User: A cysteine sits among charged side chains on one face of this DUF397 domain-containing protein. What does an antibody Fv need to bind there?

Target: MTAPEFLTFVRHVDGLRYHFERCGERNGRPAYRRSDGNVWCVWSSAEGWHCEGSDGVVNSRPVGSHGGGLAPPATVWRSFKNGRSYLYDVRFPAPEA

Starting Fv: VH: QVQLQESGPGLVKPSETLSLTCTVSGFISDYYIYHWVRQAPGKGLEWLGVIFGNGKTFYNTPFTSRLTISVDTSKNQFSLKLSSVTAADTAVYYCARARGRSFKHWGQGTLVTVSS VL: EIVLTQSPDFQSVTPKEKVTITCRASQSVNNFLHWYQQKPDQSPKLLIKHATELVSGIPSRFSGSGSGTDFTLTINSLEAEDAATYYCQQSNSFPYTFGQGTKLEIK

This is the structural model for those sequences.
């Protein structure tokens, strides 16, 4: 029952990748921070699993998944920016050898 | 077990461009983040900058006008160019690979001397 | 820019003693603080990530503690091979910064 150390968002339209590393906890579940900035993938009772920026505004959520799991769902997520939406696959890449 | 190896000229003349290449024995992958760090003789470590898999770069403030970091995935290499060098740029230069925000894998380092 | 200040700059120590090295950040880095060991003429080696997480393959005599602005690296029963310079590094915000280093020598 160990949460993955890393996760990756892969954008459907062009394959752009964002990498997150597990760092600490929030609300009793692992918290993940994006390697290139201050975007977090976290859990809360109000939002379930989601991503938020430094302003705390939710910008990504899993599509159709209940947010009750102990780790971010490895499924499709939807992100909203400037009135547009983008789909990502969220994956747990293998640990670094 | 990944290996990183810096290569390039060990002597560079003032005002010229310092150019180094880091060869990765495994594959360059957009799951990893690639950094350059240097250490002047007898001094501490200084972070220079980073390139991410999507090509995004961040450079330490003193270097923003002189530093370029790039990647060539077909050769499993990433590179550093530092223009307009002076004696203050004499250092051991390290390449490093990270998955997150800490540097687990380092090259052996290469000394670059800036001298006439 | 976040300044990391290590203490002490230098320490001469006897084998089997407990050694502590501190790192203080000029502003909070949460737990994005990492420790490296560097021996003469070698590249740095990651010992501890995220303040407290021992890296695989690093001896258990090394440990880290702290969060926010005050951090400690502990070597619990120093070995002769631990003579090195130790650096803390923050990755909370760009630019990433290192502490000035702490040199440990064996008596």
């Amino acid at each position: 029952m160990t949460a993955p150390e890393f996760l990756t968002f892969v954008r459907h339209v062009d394959g752009l990748r964002y990498h997150f590393e597990r760092c600490g906890e929030r609300n009793g579940r692992p918290a993940y921070r994006r390697s290139d900035g201050n975007v977090w993938c976290v859990w809360s009772s109000a939002e379930g699993w989601h991503c938020e920026g430094s302003d705390g505004v939710v910008n990504s959520r899993p599509v159709g998944s209940h947010g009750g799991g102990l780790a971010p769902p490895a499924t499709v997520w939807r992100s909203f920016k400037n009135g547009r939406s983008y789909l990502y696959d969220v994956r747990f890449p293998a640990p670094e050898a | 077990q990944v290996q990183l190896q810096e290569s390039g000229p060990g002597l560079v003349k003032p005002s010229e461009t310092l150019s180094l290449t880091c060869t990765v024995s495994g594959f360059i992958s957009d799951y990893y983040i690639y950094h350059w760090v240097r250490q002047a003789p007898g001094k501490g470590l200084e972070w220079l900058g980073v390139i991410f898999g999507n090509g995004k770069t961040f450079y330490n403030t003193p270097f923003t006008s002189r530093l370029t970091i790039s990647v060539d995935t077909s050769k499993n290499q990433f590179s550093l160019k530092l223009s307009s060098v002076t004696a203050a740029d004499t250092a051991v230069y390290y390449c490093a690979r990270a998955r997150g925000r800490s540097f687990k894998h380092w090259g052996q380092g290469t000394l670059v001397t800036v001298s006439s | 820019e976040i300044v990391l200040t290590q203490s002490p700059d230098f320490q001469s120590v006897t084998p089997k003693e407990k050694v502590t090295i501190t790192c203080r950040a000029s502003q909070s880095v949460n737990n994005f603080l990492h420790w490296y060991q560097q021996k003469p003429d070698q590249s740095p080696k990651l010992l501890i990530k995220h303040a407290t997480e021992l890296v695989s393959g690093i001896p258990s005599r090394f440990s880290g503690s702290g969060s926010g602005t005050d951090f400690t690296l502990t070597i619990n029963s120093l070995e002769a091979e631990d003579a090195a310079t130790y650096y803390c590094q923050q990755s909370n915000s760009f630019p990433y910064t290192f502490g000035q280093g702490t040199k440990l020598e064996i008596k």

Advisor: Every effect comes from comparing predicted interfaces, so both structures and outcomes are computed, not measured. Binder residues are marked HC (heavy chain) or LC (light chain) and numbered sequentially along each chain; unmarked residues are the target's.

User: What do HC Tyr32 to Ser in CDR-H1 and HC Arg101 to Phe in CDR-H3 do?

Advisor: They are predicted to stabilize the complex, and this design becomes the current lead. HC Arg101 hydrogen-bonds to the target backbone but lies beside the similarly charged Arg33. Phenylalanine rests against Cys23, Arg33 and Ser35, plausibly relieving that repulsion. HC Ser32 trades packing against Glu96 for a hydrogen bond. The pose also shifts, so credit is hard to divide.

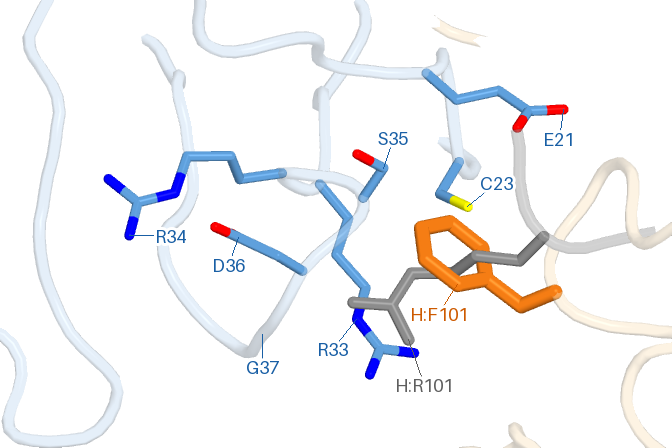
HC Arg101 to Phe, with the old side chain gray, the new one orange, and target residues including Cys23, Arg33 and Ser35 blue. The close-ups each come from a single predicted structure, whose polar contacts are dashed; a bond that most other predictions lack is treated as absent in the text.

User: And HC Phe101 to His with LC Asn92 to Asp in CDR-L3?

Advisor: This pair is predicted to destabilize the complex. Histidine adds hydrogen bonds to Glu21 and Arg34 but leaves Cys23, suggesting that polar bonds poorly replace nonpolar packing here. LC Asp92 keeps a backbone bond to Arg33 and loses one to Asn38.

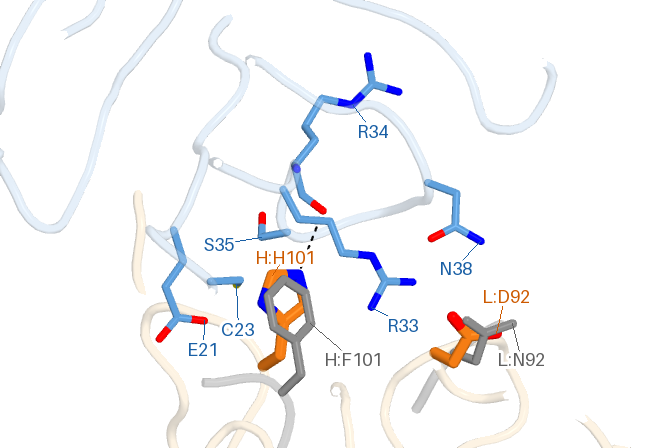
HC Phe101 to His and LC Asn92 to Asp, with Glu21, Cys23 and Arg33.

User: What about HC Tyr31 to Arg in CDR-H1 and HC Lys56 to Asn in CDR-H2?

Advisor: Predicted stability stays about the same, so the current lead stands. HC Arg31 gains a salt bridge to Glu96 while HC Asn56 gives up the one to Asp36, and the two may cancel.

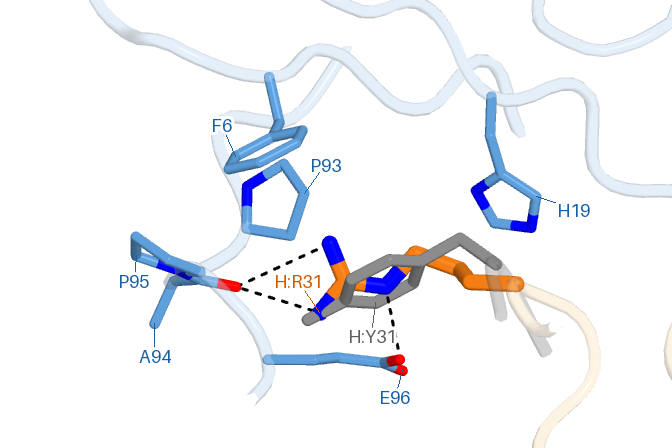
HC Tyr31 to Arg, with His19, Pro93 and Glu96.

User: Suppose the mutations are HC Tyr31 to Gln and, in CDR-L1, LC Phe32 to Leu?

Advisor: Together they are predicted to stabilize the complex, and both carry forward. Glutamine still lies against His19 and Pro93 but releases Ala94 and Glu96; leucine keeps Cys23 but not Arg33 or Trp40. Nearby, HC Asp30 gains a hydrogen bond to His19 and HC Phe101 reaches Glu21, so smaller side chains may let their neighbours settle.

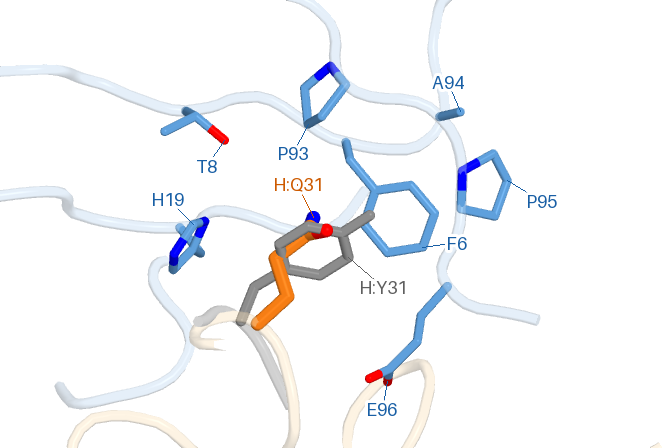
HC Tyr31 to Gln, with His19, Pro93 and Glu96.

User: How do LC Ser91 to Trp and LC Ser93 to His fare in CDR-L3?

Advisor: They are predicted to destabilize the complex greatly. Neither new side chain finds a lasting partner, while HC Ser29 and HC Ser32 lose Glu96 and HC Lys56 loses Asp36. The added bulk may disturb how the Fv sits.

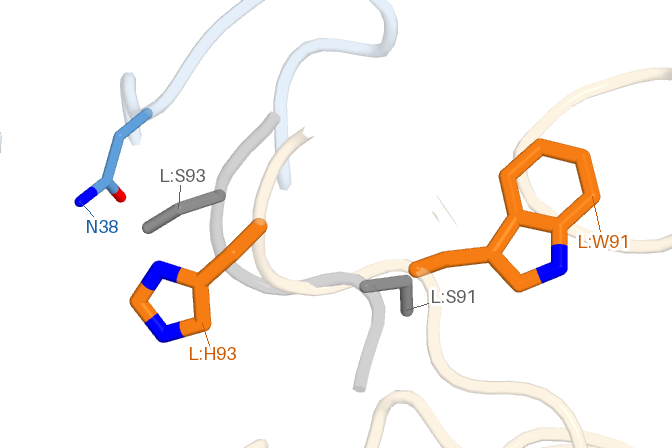
LC Ser91 to Trp and LC Ser93 to His, with Asn38.

User: What if HC Ser32 to Tyr accompanies LC Asn92 to Asp?

Advisor: The complex is predicted to be about as stable as with the current lead. Aspartate forms a salt bridge with Arg33, where asparagine already hydrogen-bonds, and the restored tyrosine only grazes Glu96.

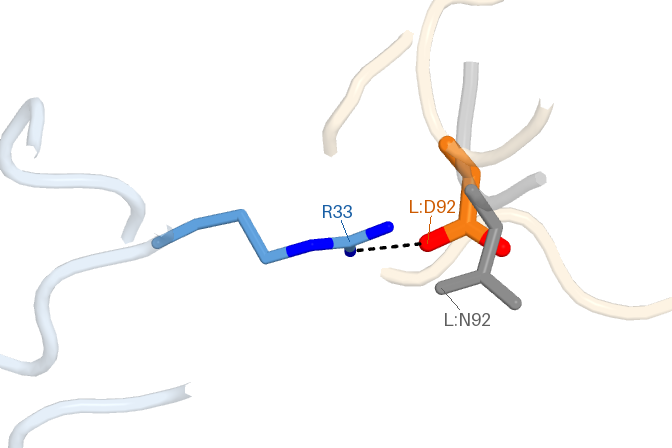
LC Asn92 to Asp, with Arg33.

User: And HC Ser32 to Tyr with HC Phe52 to Tyr in CDR-H2?

Advisor: This trial leaves predicted stability essentially unchanged. HC Tyr52 bonds to the Ser35 backbone and stays against Asp36, while the HC Ser32 bond to Glu96 disappears. Two neutral trials restoring HC Tyr32 suggest that HC Phe101 matters more in the first trial.

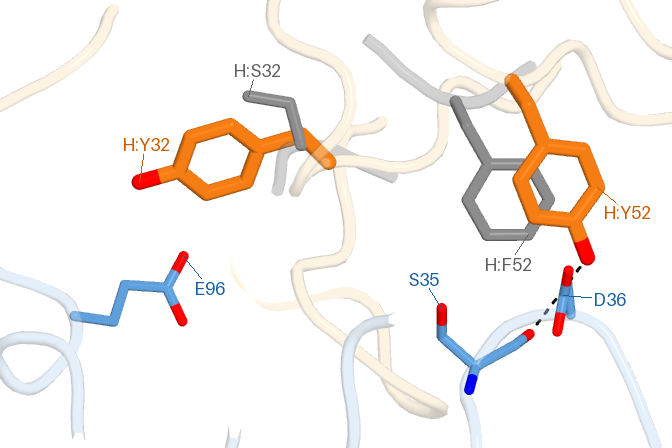
HC Phe52 to Tyr and HC Ser32 to Tyr, with Ser35, Asp36 and Glu96.

User: What follows from HC Phe101 to Leu and LC His50 to Arg in CDR-L2?

Advisor: The combination is predicted to destabilize the complex sharply. Leucine loses the ring's packing across Glu21, Cys23 and Arg33 through Ser35. LC Arg50 forms salt bridges with Glu5 and Glu21, but abandons Cys23 and approaches the positive Arg22. Either change could outweigh the new bridges.

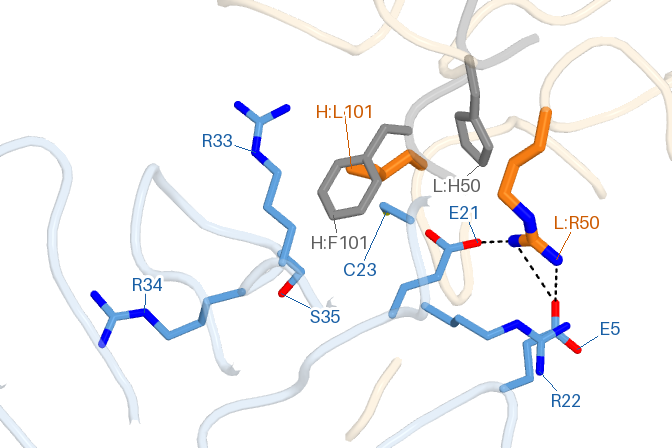
HC Phe101 to Leu and LC His50 to Arg, with Glu5, Glu21, Arg22 and Cys23.

User: How about HC Ile28 to Tyr in CDR-H1 and HC Arg99 to Tyr in CDR-H3?

Advisor: These are predicted to destabilize the complex. HC Tyr28 makes no persistent contact. HC Tyr99 still touches Glu96 but cannot replace arginine's salt bridge, a likely cost beside an acidic residue.

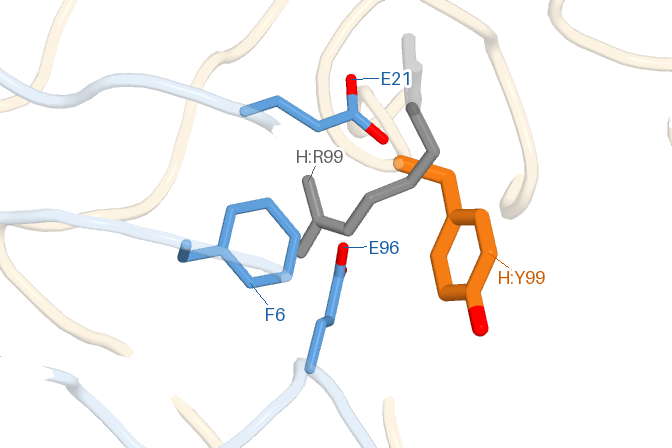
HC Arg99 to Tyr, with Phe6, Glu21 and Glu96.

User: And LC His50 to Trp with LC Glu53 to Lys, both in CDR-L2?

Advisor: They are predicted to stabilize the complex and join the current lead. Histidine touches only Cys23, whereas the broader tryptophan covers Arg22, Cys23 and Gly24. LC residue 53 has no steady partner before or after, so the wider packing is the likelier cause, though a longer-range charge effect is possible.

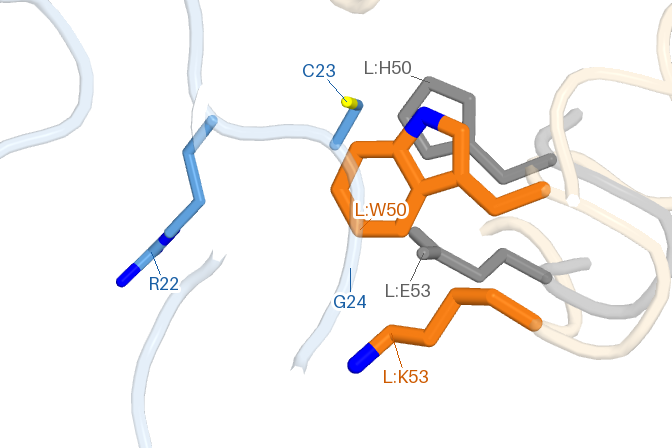
LC His50 to Trp and LC Glu53 to Lys, with Arg22, Cys23 and Gly24.

User: What do HC Asp30 to Gly in CDR-H1 and LC Asn92 to Asp give?

Advisor: Little change in stability is predicted, and neither is kept. Glycine gives up a salt bridge to Arg17 and a hydrogen bond to His19. The new LC Asp92 bridge to Arg33 and rearranged HC Gln31 contacts may compensate.

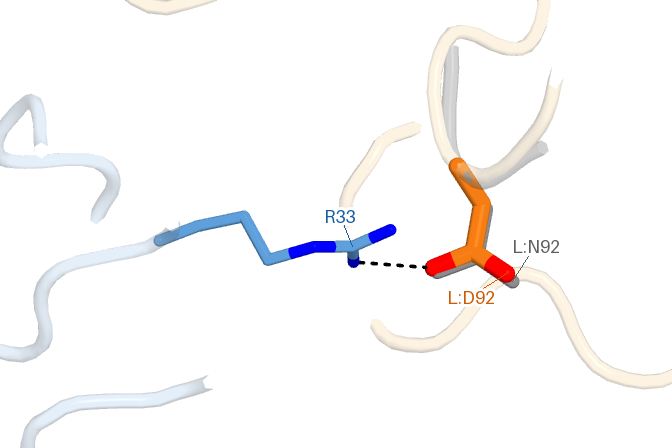
LC Asn92 to Asp, with Arg33.

User: Within CDR-H1, what about HC Ser29 to Asp and HC Gln31 to Glu?

Advisor: They are predicted to destabilize the complex severely. HC Ser29 hydrogen-bonds to Glu96; aspartate does not, and the pose shifts. Although HC Glu31 gains a salt bridge to Arg17, extra negative charge probably repels Glu96.

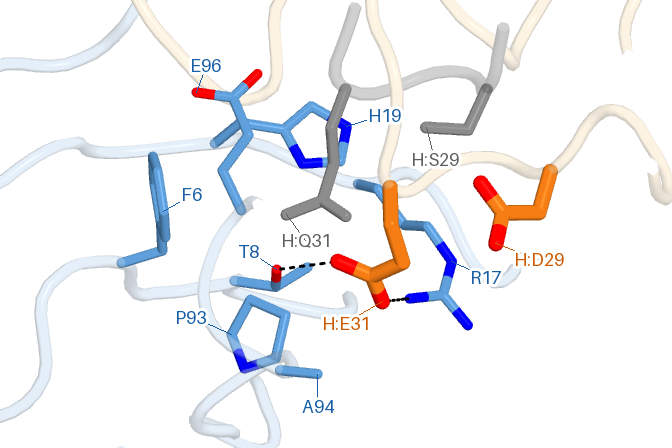
HC Ser29 to Asp and HC Gln31 to Glu, with Arg17, Pro93 and Glu96.

User: And HC Arg97 to Tyr with HC Phe101 to Tyr in CDR-H3?

Advisor: This pair is predicted to destabilize the complex greatly. HC Tyr97 hydrogen-bonds to Glu96 but lacks arginine's salt bridge and its bond to the Ala97 backbone. HC Tyr101 retains most of the packing and adds bonds to the target backbone. The lost charge seems the likelier cause, though burying a hydroxyl may also cost.

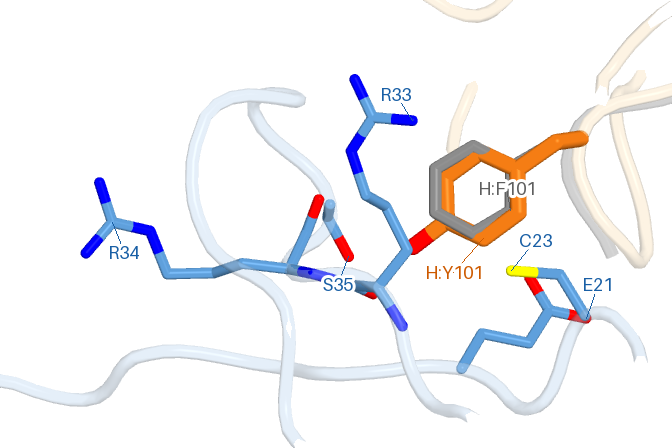
HC Phe101 to Tyr, with Cys23, Arg33 and Arg34.

User: What happens with HC Arg99 to Ile and LC Asn92 to Glu?

Advisor: The mutations are predicted to destabilize the complex. Isoleucine loses arginine's contacts with Phe6 and the Glu96 backbone. LC Glu92 pairs with Arg33 and bonds to Asn38, apparently without making up the loss.

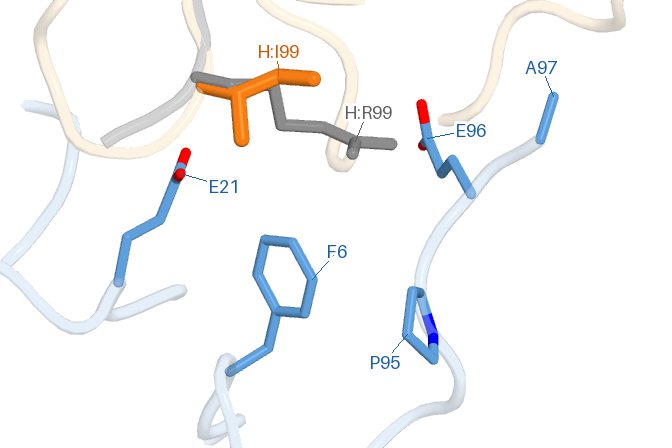
HC Arg99 to Ile, with Phe6, Glu21 and Glu96.

User: How do HC Phe101 to Glu and LC Leu32 to Val compare?

Advisor: They are predicted to destabilize the complex heavily. In the current lead both positions cover Cys23 and Arg33. The variant cannot be placed reliably, so its contacts offer no explanation; a charge may simply suit this patch poorly.

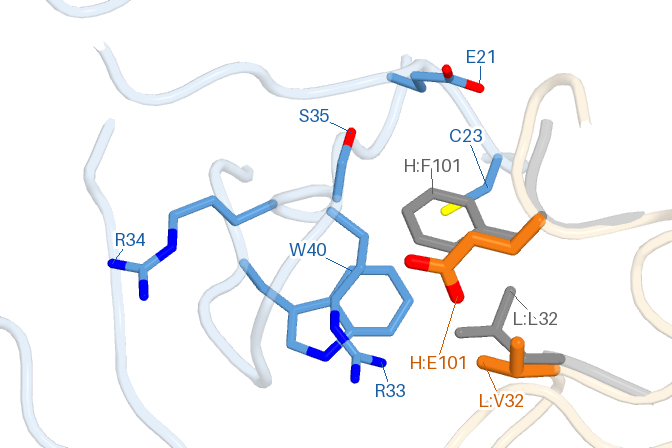
HC Phe101 to Glu and LC Leu32 to Val, laid onto the earlier design's pose, with Cys23, Arg33 and Trp40.

User: What about HC Phe58 to His in CDR-H2 and HC Arg97 to Val?

Advisor: A large destabilization is predicted. HC Phe58 only brushes Asp36, and histidine finds no partner. Valine loses both Glu96 and Ala97, and HC Arg99 lets go too, again pointing to HC Arg97 as an anchor.

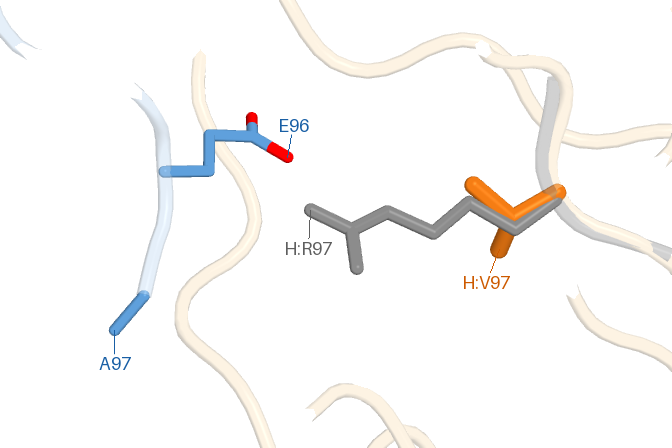
HC Arg97 to Val, with Glu96 and Ala97.

User: And HC Gln31 to Glu with HC Phe101 to Leu?

Advisor: Predicted stability is about level with the current lead, which stays. Glutamate keeps His19 but loses Pro93, and leucine still lies against Arg33 and Ser35. This tolerance suggests that their earlier partners, HC Asp29 and LC Arg50, drive those large losses, though the surrounding sequences differ.

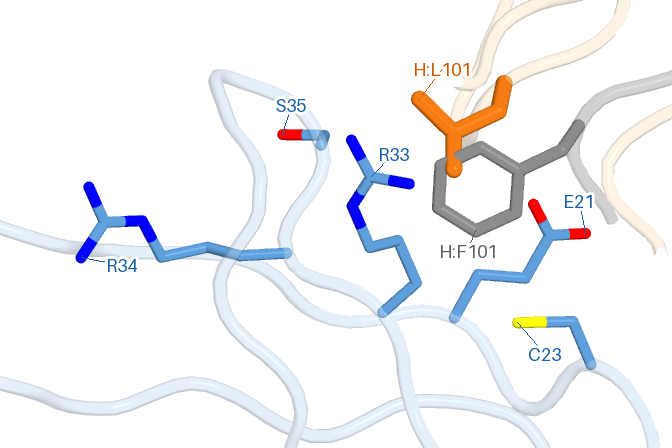
HC Phe101 to Leu, with Glu21, Arg33 and Ser35.

User: Which design is best overall?

Advisor: The one combining HC Tyr31 to Gln, HC Tyr32 to Ser, HC Arg101 to Phe, LC Phe32 to Leu, LC His50 to Trp and LC Glu53 to Lys. Its complex is confidently modelled and predicted to be far more stable than the starting one.

Final Fv: VH: QVQLQESGPGLVKPSETLSLTCTVSGFISDQSIYHWVRQAPGKGLEWLGVIFGNGKTFYNTPFTSRLTISVDTSKNQFSLKLSSVTAADTAVYYCARARGFSFKHWGQGTLVTVSS VL: EIVLTQSPDFQSVTPKEKVTITCRASQSVNNLLHWYQQKPDQSPKLLIKWATKLVSGIPSRFSGSGSGTDFTLTINSLEAEDAATYYCQQSNSFPYTFGQGTKLEIK

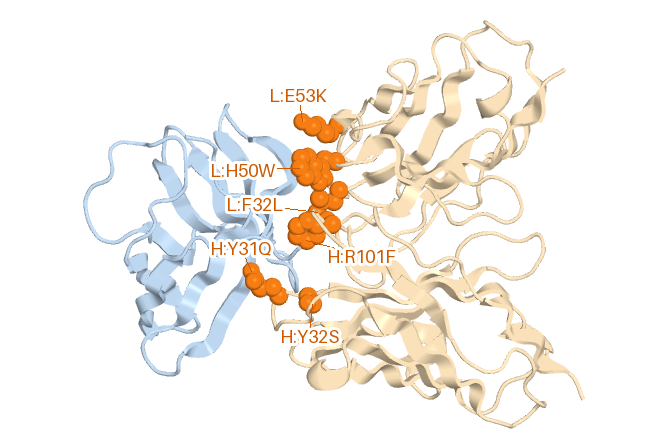
The final complex, with the target pale blue, the binder pale orange, and side chains that differ from the start as orange spheres.

User: So what does this target want from a binder?

Advisor: The mutations come in pairs, so individual roles are inferred. The predictions favor nonpolar cover around Cys23 and Arg33: phenylalanine at HC 101, with leucine tolerated in one setting, flanked by LC Leu32 and the broad LC Trp50. Around Glu96 they favor positive HC Arg97 and HC Arg99 and a small hydrogen-bond donor, HC Ser29. HC positions 31 and 32 and LC position 92 appear more permissive.

They disfavor charged or polar side chains at HC 101, an acid at HC 29, arginine at LC 50, bulk at LC 91 and LC 93 together, and replacing either arginine that holds Glu96.